# Fitting a nanobody to a helix-turn-helix protein

How does a binder cover a patch of greasy side chains when arginines and glutamates lie right beside it? Burying nonpolar surface pays, but burying a charge without a partner costs. That is the problem posed by our target, a helix-turn-helix domain-containing protein from Mycobacteriaceae, and our binder is a nanobody. Every structure and every effect on binding here comes from computer modelling, with nothing measured.

The target sequence: MTTPQRALLSIPEAIAELRISRTQLYRMRAQGRIRVLRLGHRVLVPYREIQRLIDEALAGTPSEAHGG

The starting nanobody: QVQLVETGGGSVQAGDSLTLSCAASERIDSIFLLGWYRQVPGKEREPVAALFIVSNGANYADSVEGRFTISRDNAKNTMYLRMSSLKPEDTAVYYCAAARIERSGRLYAYWGQGTQVTVSS

Predicted complex (target, then binder):
Amino acid sequence: MTTPQRALLSIPEAIAELRISRTQLYRMRAQGRIRVLRLGHRVLVPYREIQRLIDEALAGTPSEAHGG
Amino acid sequence: QVQLVETGGGSVQAGDSLTLSCAASERIDSIFLLGWYRQVPGKEREPVAALFIVSNGANYADSVEGRFTISRDNAKNTMYLRMSSLKPEDTAVYYCAAARIERSGRLYAYWGQGTQVTVSS
């Protein structure tokens, strides 16, 4: 995948983009499902990390259906 | 269950354009990503294009950048892949996909059945 329009996302931006809660993002980070970059005092989510998560899940193992 | 149905595949010649469509049977509010993937027999399925729902941010594989455009029509609950300047190397089965993140933090994906695109030189 080529570089997206935004290479790094703030935590609020990542939450919005993934359509998840802040608590859920923190849980995913703690589980090692998504990695973050510390740049000075800021914690950022690389867009490439999001693409890696997506590609690994979509290429290797389709997840089970989850109805609400 | 959500079902995704691809249409618009076919045989064309190098240099032609072709537009694929992916219709969803129902809307899922938690979908954050729509995408197109392709697979050549004997090779792994590879990403082609992805569209983030909230930002409308589009991402493309290097091999298709500048030639393919992903888009969607919310009124029709349909996603598109406009492919121009097609090359024989673009020959593959194309799959649409939609993804959401479950409460567990795991990614869940819905897949279409695939549509064949064949590009002759």

Numbering runs sequentially along each chain rather than by an antibody scheme. At the outset, binder Phe32, Leu33, Phe52 and Leu107 surround target Ile54, while CDR3 reaches across to target Gln24, Arg27 and Gln31. Each trial mutates the parent, meaning the best design so far, and is compared with it.

## Trial 1: L33M/G105H

Binder Leu33, in CDR1, rests on target Ile54. Gly105, in CDR3, grazes target Gln24, Met28, Gln31 and Arg33. With methionine and histidine in their places, predicted affinity falls, and the parent stays. The complex cannot be modelled reliably, so we have no contacts to explain why.

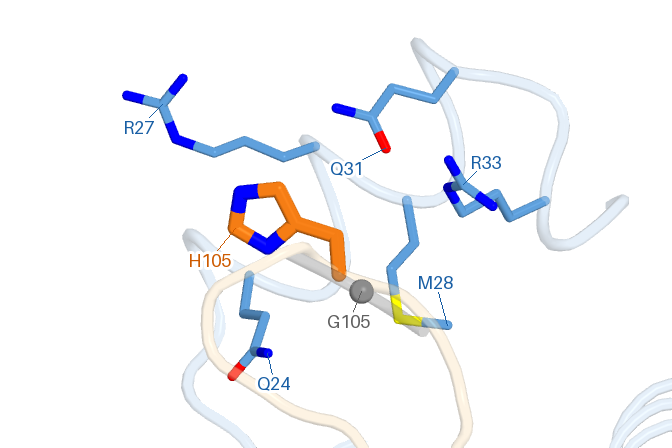
G105H, with the old residue gray, the new one orange, and target Gln24, Arg27, Met28, Gln31 and Arg33 blue. The close-ups each come from a single predicted structure, whose polar contacts are dashed; the text follows the consensus of the predictions, so the two can differ.

## Trial 2: A99V/G105L

Gly105 changes again, alongside CDR3's Ala99, which has no lasting contact with the target. Predicted binding is improved, and this becomes the parent. Val99 reaches target Leu58, while Leu105 lies against target Gln24, Arg27 and Met28. Binder residues 102 to 104 lose their backbone hydrogen bonds, so the added nonpolar packing apparently outweighs them.

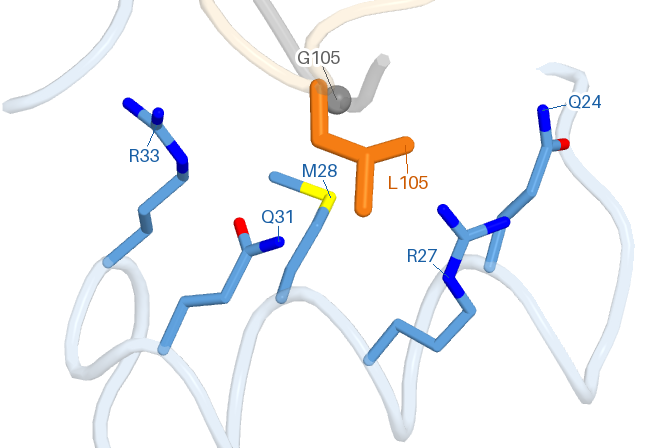
G105L beside target Gln24, Arg27 and Met28.

## Trial 3: F32L/F52R

Binder Phe32 covers target Leu18, Arg19 and Ile54, and Phe52, in CDR2, meets target Glu17, Tyr47 and Ile54. Replacing both rings is expected to enhance affinity, and we carry the pair forward. The nanobody shifts: Leu32 keeps only Leu18, while Arg52 lies on Tyr47 and forms a salt bridge with Glu17. That charge pairing may help, though we cannot separate it from the other changes.

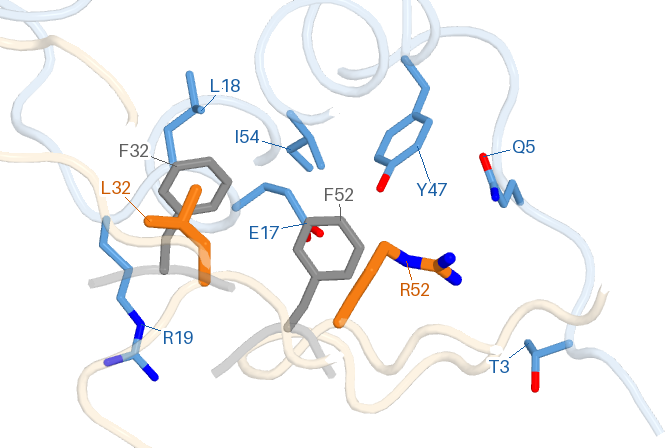
F32L and F52R near target Glu17, Leu18, Arg19, Tyr47 and Ile54.

## Trial 4: R106K/A109K

In CDR3, Arg106 sits near the like charge of target Arg33, touches target Glu64 and Ala65, and hydrogen-bonds to the Glu64 backbone. Binder Ala109 nestles against target Ala57 and Leu58. With two lysines, predicted affinity falls sharply, so we keep the parent. No dependable pose emerges, but a long, charged side chain plausibly suits Ala109's nonpolar spot poorly.

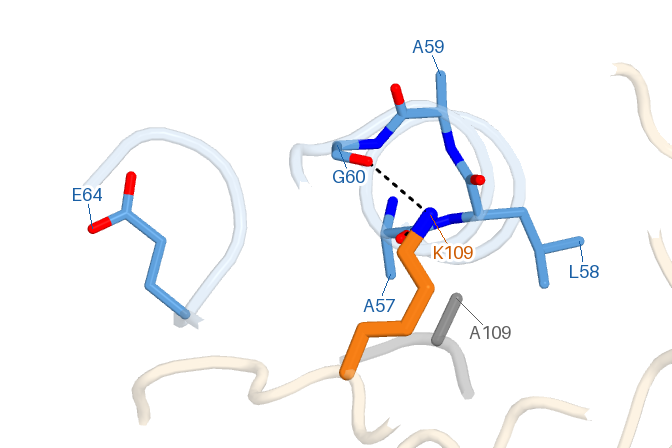
A109K next to target Ala57 and Leu58.

## Trial 5: L33Y/L107A

Binder Leu33 contacts target Ile54, and Leu107, in CDR3, contacts target Leu53 and Ile54. One grows and the other shrinks. Predicted affinity rises, giving us a new parent. Tyr33 spans Ile54 and target Leu58, which binder Tyr37 gives up, and Ala107 retains Leu53. Binder Leu32 now reaches Ile54, and Val99 reaches target Ala57. Perhaps the redistributed bulk fits this helix better.

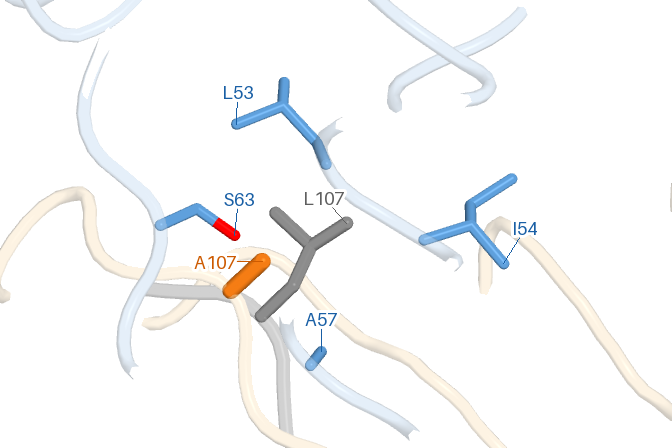
L107A facing target Leu53, Ile54 and Ala57.

## Trial 6: I101V/A107P

CDR3's Ile101 sits among target Leu18, Ile20 and Met28, and binder Ala107 touches target Leu53. For this pair, predicted binding is reduced, and neither mutation is kept. Pro107 preserves its contact, but the shorter Val101 loses Leu18. Underfilling that hydrophobic cluster is a likely cost, although proline may also strain the loop.

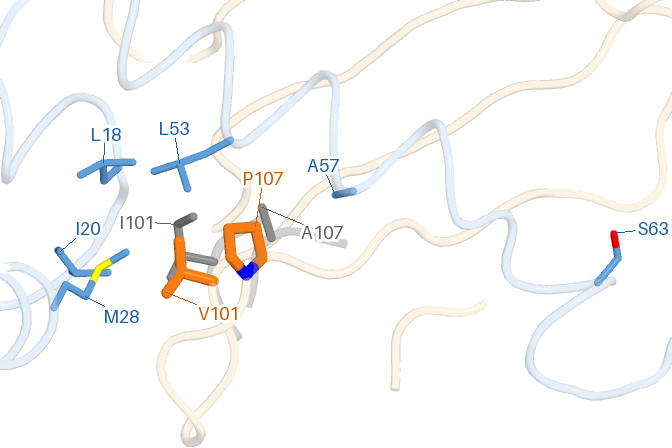
I101V and A107P with target Leu18, Ile20, Met28 and Leu53.

## Trial 7: L105I/A109Y

Binder Leu105 lies along target Gln24, Arg27 and Met28, with Ala109 against target Ala57 and Leu58. These mutations are expected to reduce affinity greatly, and the parent stands. Without a trustworthy pose we can only infer why. Tyrosine, like lysine earlier, may be too large at 109, or isoleucine's branching may fit badly at 105.

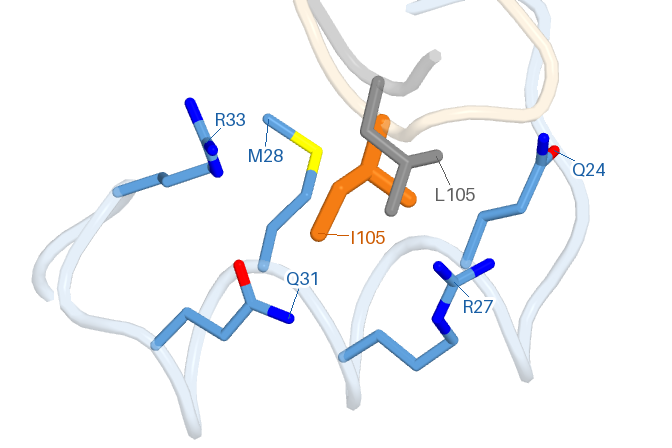
L105I near target Gln24, Arg27 and Met28.

## Trial 8: R106Y/A107R

Binder Arg106 presses against target Arg33 despite their matching charges, and Ala107 meets target Leu53. Predicted affinity falls steeply, so both mutations are dropped. Yet Tyr106 hydrogen-bonds to Arg33, and Arg107 touches target Leu53 and Ala57 while forming a salt bridge with target Glu56. These attractive-looking contacts leave the loss unexplained.

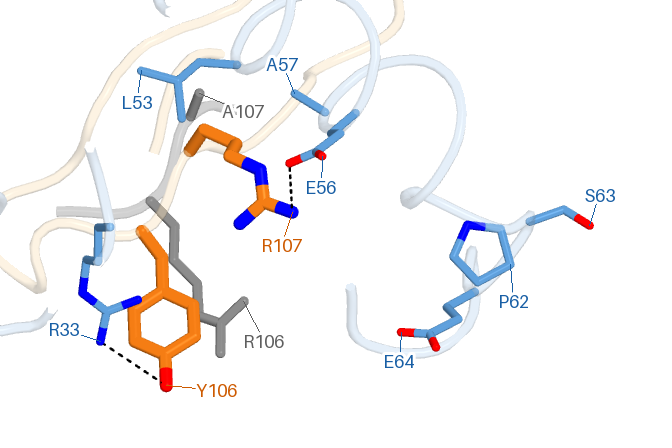
R106Y and A107R among target Arg33, Leu53, Glu56 and Ala57.

## Trial 9: S104G/R106G

Binder Ser104 brushes target Gln31 and Arg33, and Arg106 leans on Arg33. With glycine at both positions, predicted binding is reduced, leaving the parent in place. The pose moves, and binder Leu105 gains a backbone hydrogen bond to Arg33 but leaves target Gln24, Arg27 and Met28. A more flexible loop may hold that leucine poorly.

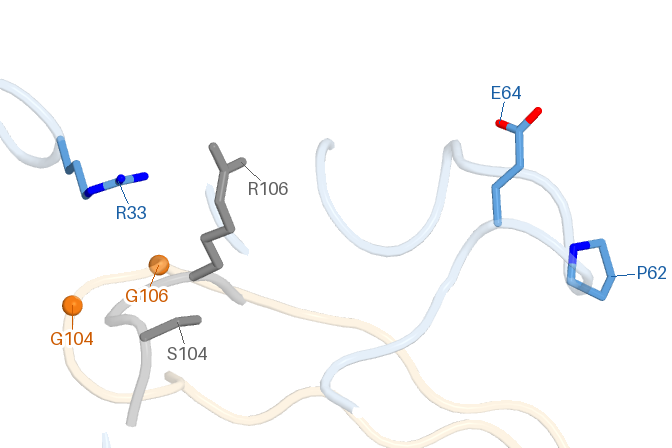
S104G and R106G near target Arg33, Pro62 and Glu64.

## Trial 10: S30D/L32F

In CDR1, Ser30 skims target Arg19, while Leu32 contacts target Leu18 and Ile54. Predicted affinity rises, and we adopt both mutations. The restored Phe32 adds Arg19 to those two contacts, though binder Val99 leaves Ile54. Asp30 only grazes Leu18 and Arg19. The ring's wider coverage is a plausible reason, perhaps aided by a negative charge near the arginine.

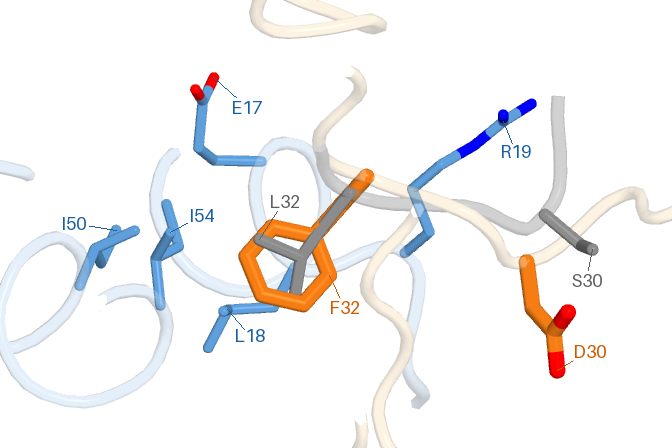
S30D and L32F beside target Leu18, Arg19 and Ile54.

## Trial 11: A50G/R52F

In CDR2, Ala50 scarcely meets target Met1, and Arg52 now rests on and hydrogen-bonds to target Tyr47. Predicted binding is essentially unchanged, so the parent remains. Gly50 makes no stable contact, while Phe52 covers target Glu17, Tyr47, Ile50 and Ile54. Losses elsewhere may offset that packing, including binder Asp29's backbone hydrogen bond to target Arg19 and Tyr33's contact with target Leu58.

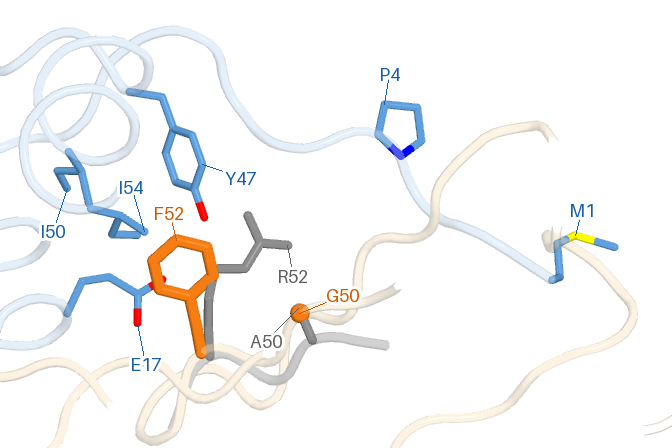
A50G and R52F with target Met1, Glu17, Tyr47, Ile50 and Ile54.

## Trial 12: A50L/V99A

Binder Ala50 lies at the fringe by target Met1, whereas Val99 sits on target Ala57 and Leu58. This combination is expected to reduce affinity, and we set it aside. Leu50 finds no steady partner, and Ala99 only brushes Ala57. Lost packing at 99 probably contributes, even though binder Ala107 picks up Ala57.

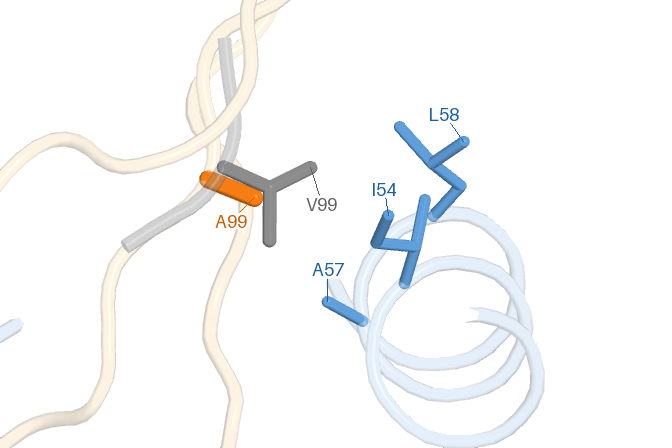
V99A opposite target Ile54, Ala57 and Leu58.

## Trial 13: S55K/Y108N

CDR2's Ser55 hydrogen-bonds to target Glu17, and CDR3's Tyr108 makes glancing contact with target Ala57. Predicted affinity holds about level, and we stay with the parent. Lys55 loses the hydrogen bond and forms no salt bridge, while Asn108 remains marginal. Neither original side chain seems essential here.

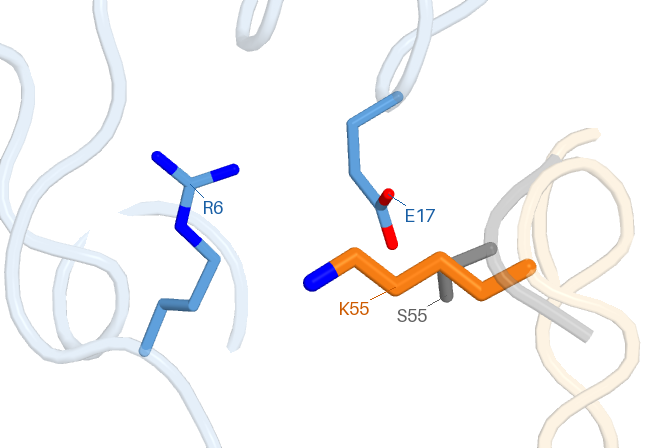
S55K near target Arg6 and Glu17.

## Trial 14: F32V/V54G

Binder Phe32 spans target Leu18, Arg19 and Ile54, and CDR2's Val54 covers target Ala16, Glu17 and Arg19. When both shrink, predicted binding is greatly reduced, and the pair is discarded. Val32 misses target Ile54, Gly54 hardly touches anything, and binder Ile101 loses target Leu18 and Met28. Binder Arg52 regains its Glu17 salt bridge, which apparently cannot replace so much packing.

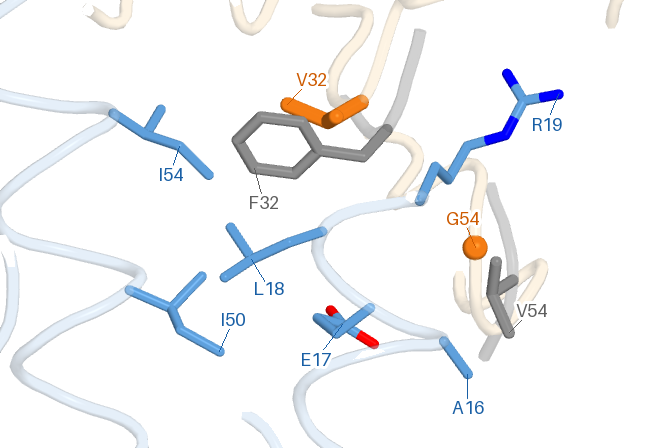
F32V and V54G with target Ala16, Glu17, Leu18, Arg19 and Ile54.

## Trial 15: S55K/I101F

Binder Ser55, bonded to target Glu17, becomes lysine again, and Ile101, among target Leu18, Ile20 and Met28, becomes phenylalanine. Predicted affinity falls markedly, and the parent is retained. Phe101 has the same neighbors, but binder Ile31 and Val54 lose target Arg19, and Ala107 loses target Leu53. Because S55K was tolerated in trial 13, suspicion falls on the ring, which may wedge the surfaces apart.

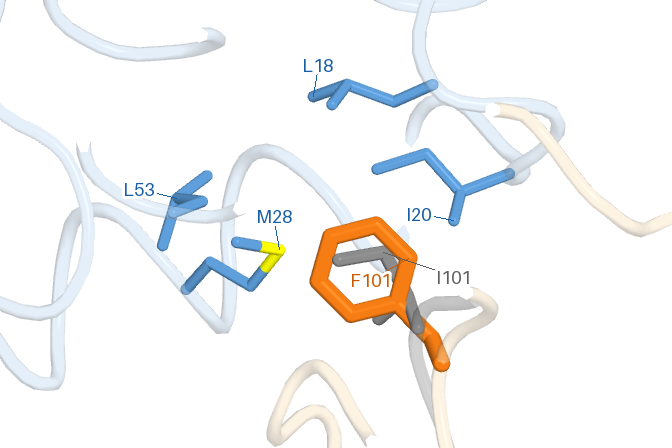
I101F among target Leu18, Ile20, Met28 and Leu53.

## Trial 16: D30N/V54L

Binder Asp30 skims target Leu18 and Arg19, while Val54 rests on target Ala16, Glu17 and Arg19. Predicted binding is reduced, so neither mutation goes forward. Leu54 keeps only Glu17, adding a backbone hydrogen bond, but binder Ile31 and Ser55 lose their hydrogen bonds. Leucine may fit less neatly, and neutral Asn30 forfeits any charge attraction to Arg19.

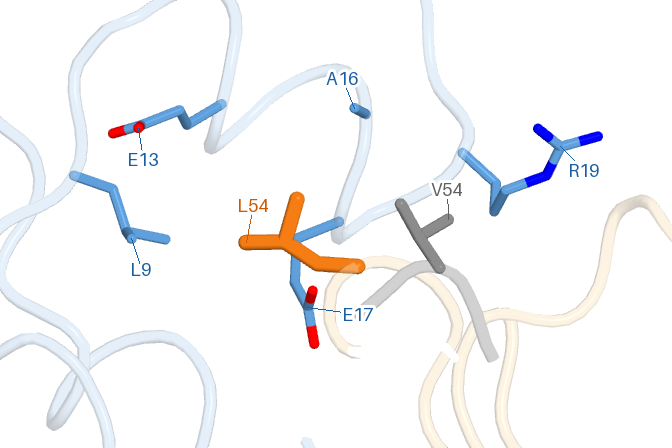
V54L beside target Ala16, Glu17 and Arg19.

## Trial 17: F32Q/R106Y

Binder Phe32 lies across target Leu18, Arg19 and Ile54, while Arg106 in this parent only grazes target Arg33. We see a large fall in predicted affinity and keep the parent. Gln32 hydrogen-bonds to the Leu18 backbone but gives up Arg19 and Ile54. Tyr106 hydrogen-bonds to target Arg33 and Glu64. A polar residue probably suits position 32 poorly, although R106Y also featured in trial 8's loss.

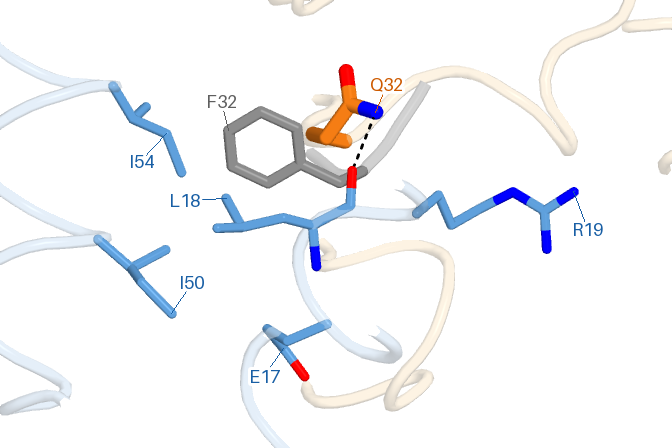
F32Q near target Leu18, Arg19 and Ile54.

## Trial 18: I31L/A50T

CDR1's Ile31 makes a backbone hydrogen bond to target Arg19, and binder Ala50 lightly touches target Met1. The pair is expected to reduce affinity and is not kept. Neither new residue holds a contact with the target. The side chain at 31 may help position the backbone for that bond.

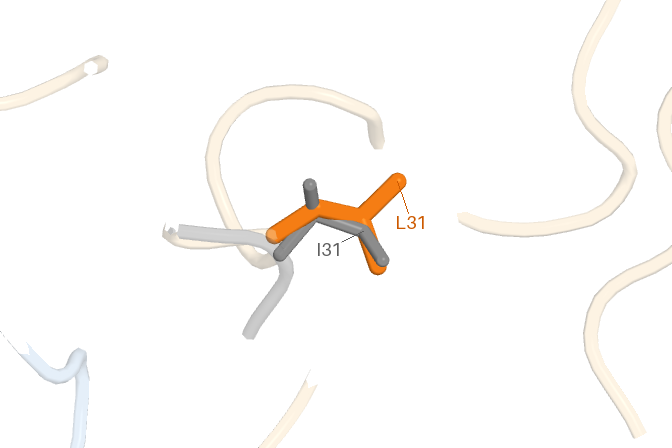
I31L, with no target residue near enough to be drawn.

## What this target asks of a binder

The best design overall comes from trial 10 and carries S30D/L33Y/F52R/A99V/G105L/L107A. Its interface is modelled with confidence, and its predicted binding is greatly improved over the start.

The final sequence: QVQLVETGGGSVQAGDSLTLSCAASERIDDIFYLGWYRQVPGKEREPVAALRIVSNGANYADSVEGRFTISRDNAKNTMYLRMSSLKPEDTAVYYCAAVRIERSLRAYAYWGQGTQVTVSS

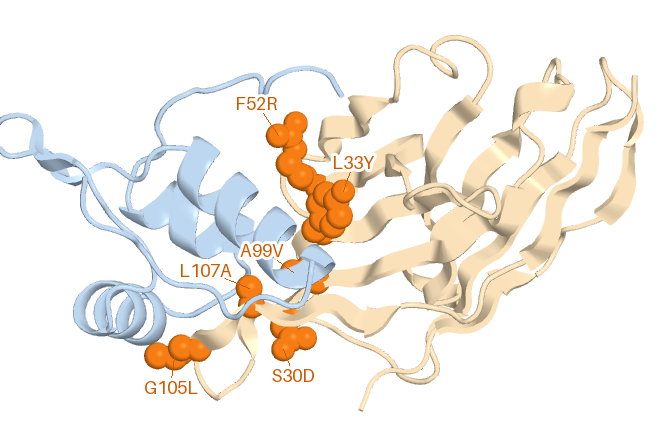
The final complex, with the target pale blue, the binder pale orange and the side chains that differ from the start as orange spheres.

Since mutations came in pairs, each preference is an inference. The predictions favor well-fitted hydrophobic packing: binder Phe32 and Tyr33 over target Leu18, Ile54 and Leu58, Val99 on target Ala57 and Leu58, Ile101 among target Leu18, Ile20 and Met28, and Leu105 along target Gln24, Arg27 and Met28. They also favor alanine at binder positions 107 and 109, facing the target's Leu53 to Leu58 stretch.

Around target Glu17 and Arg19, they favor binder Val54 and a CDR1 backbone able to hydrogen-bond to the arginine, possibly helped by Asp30. Binder position 52 appears to accept arginine or phenylalanine against target Tyr47, and positions 55 and 108 show some latitude.

They argue against valine or glutamine at binder position 32, resizing 54 or 101, bulk at 109, tyrosine at 106 and glycines flanking Leu105. In these models, an extra hydrogen bond or salt bridge seldom makes up for disturbed packing.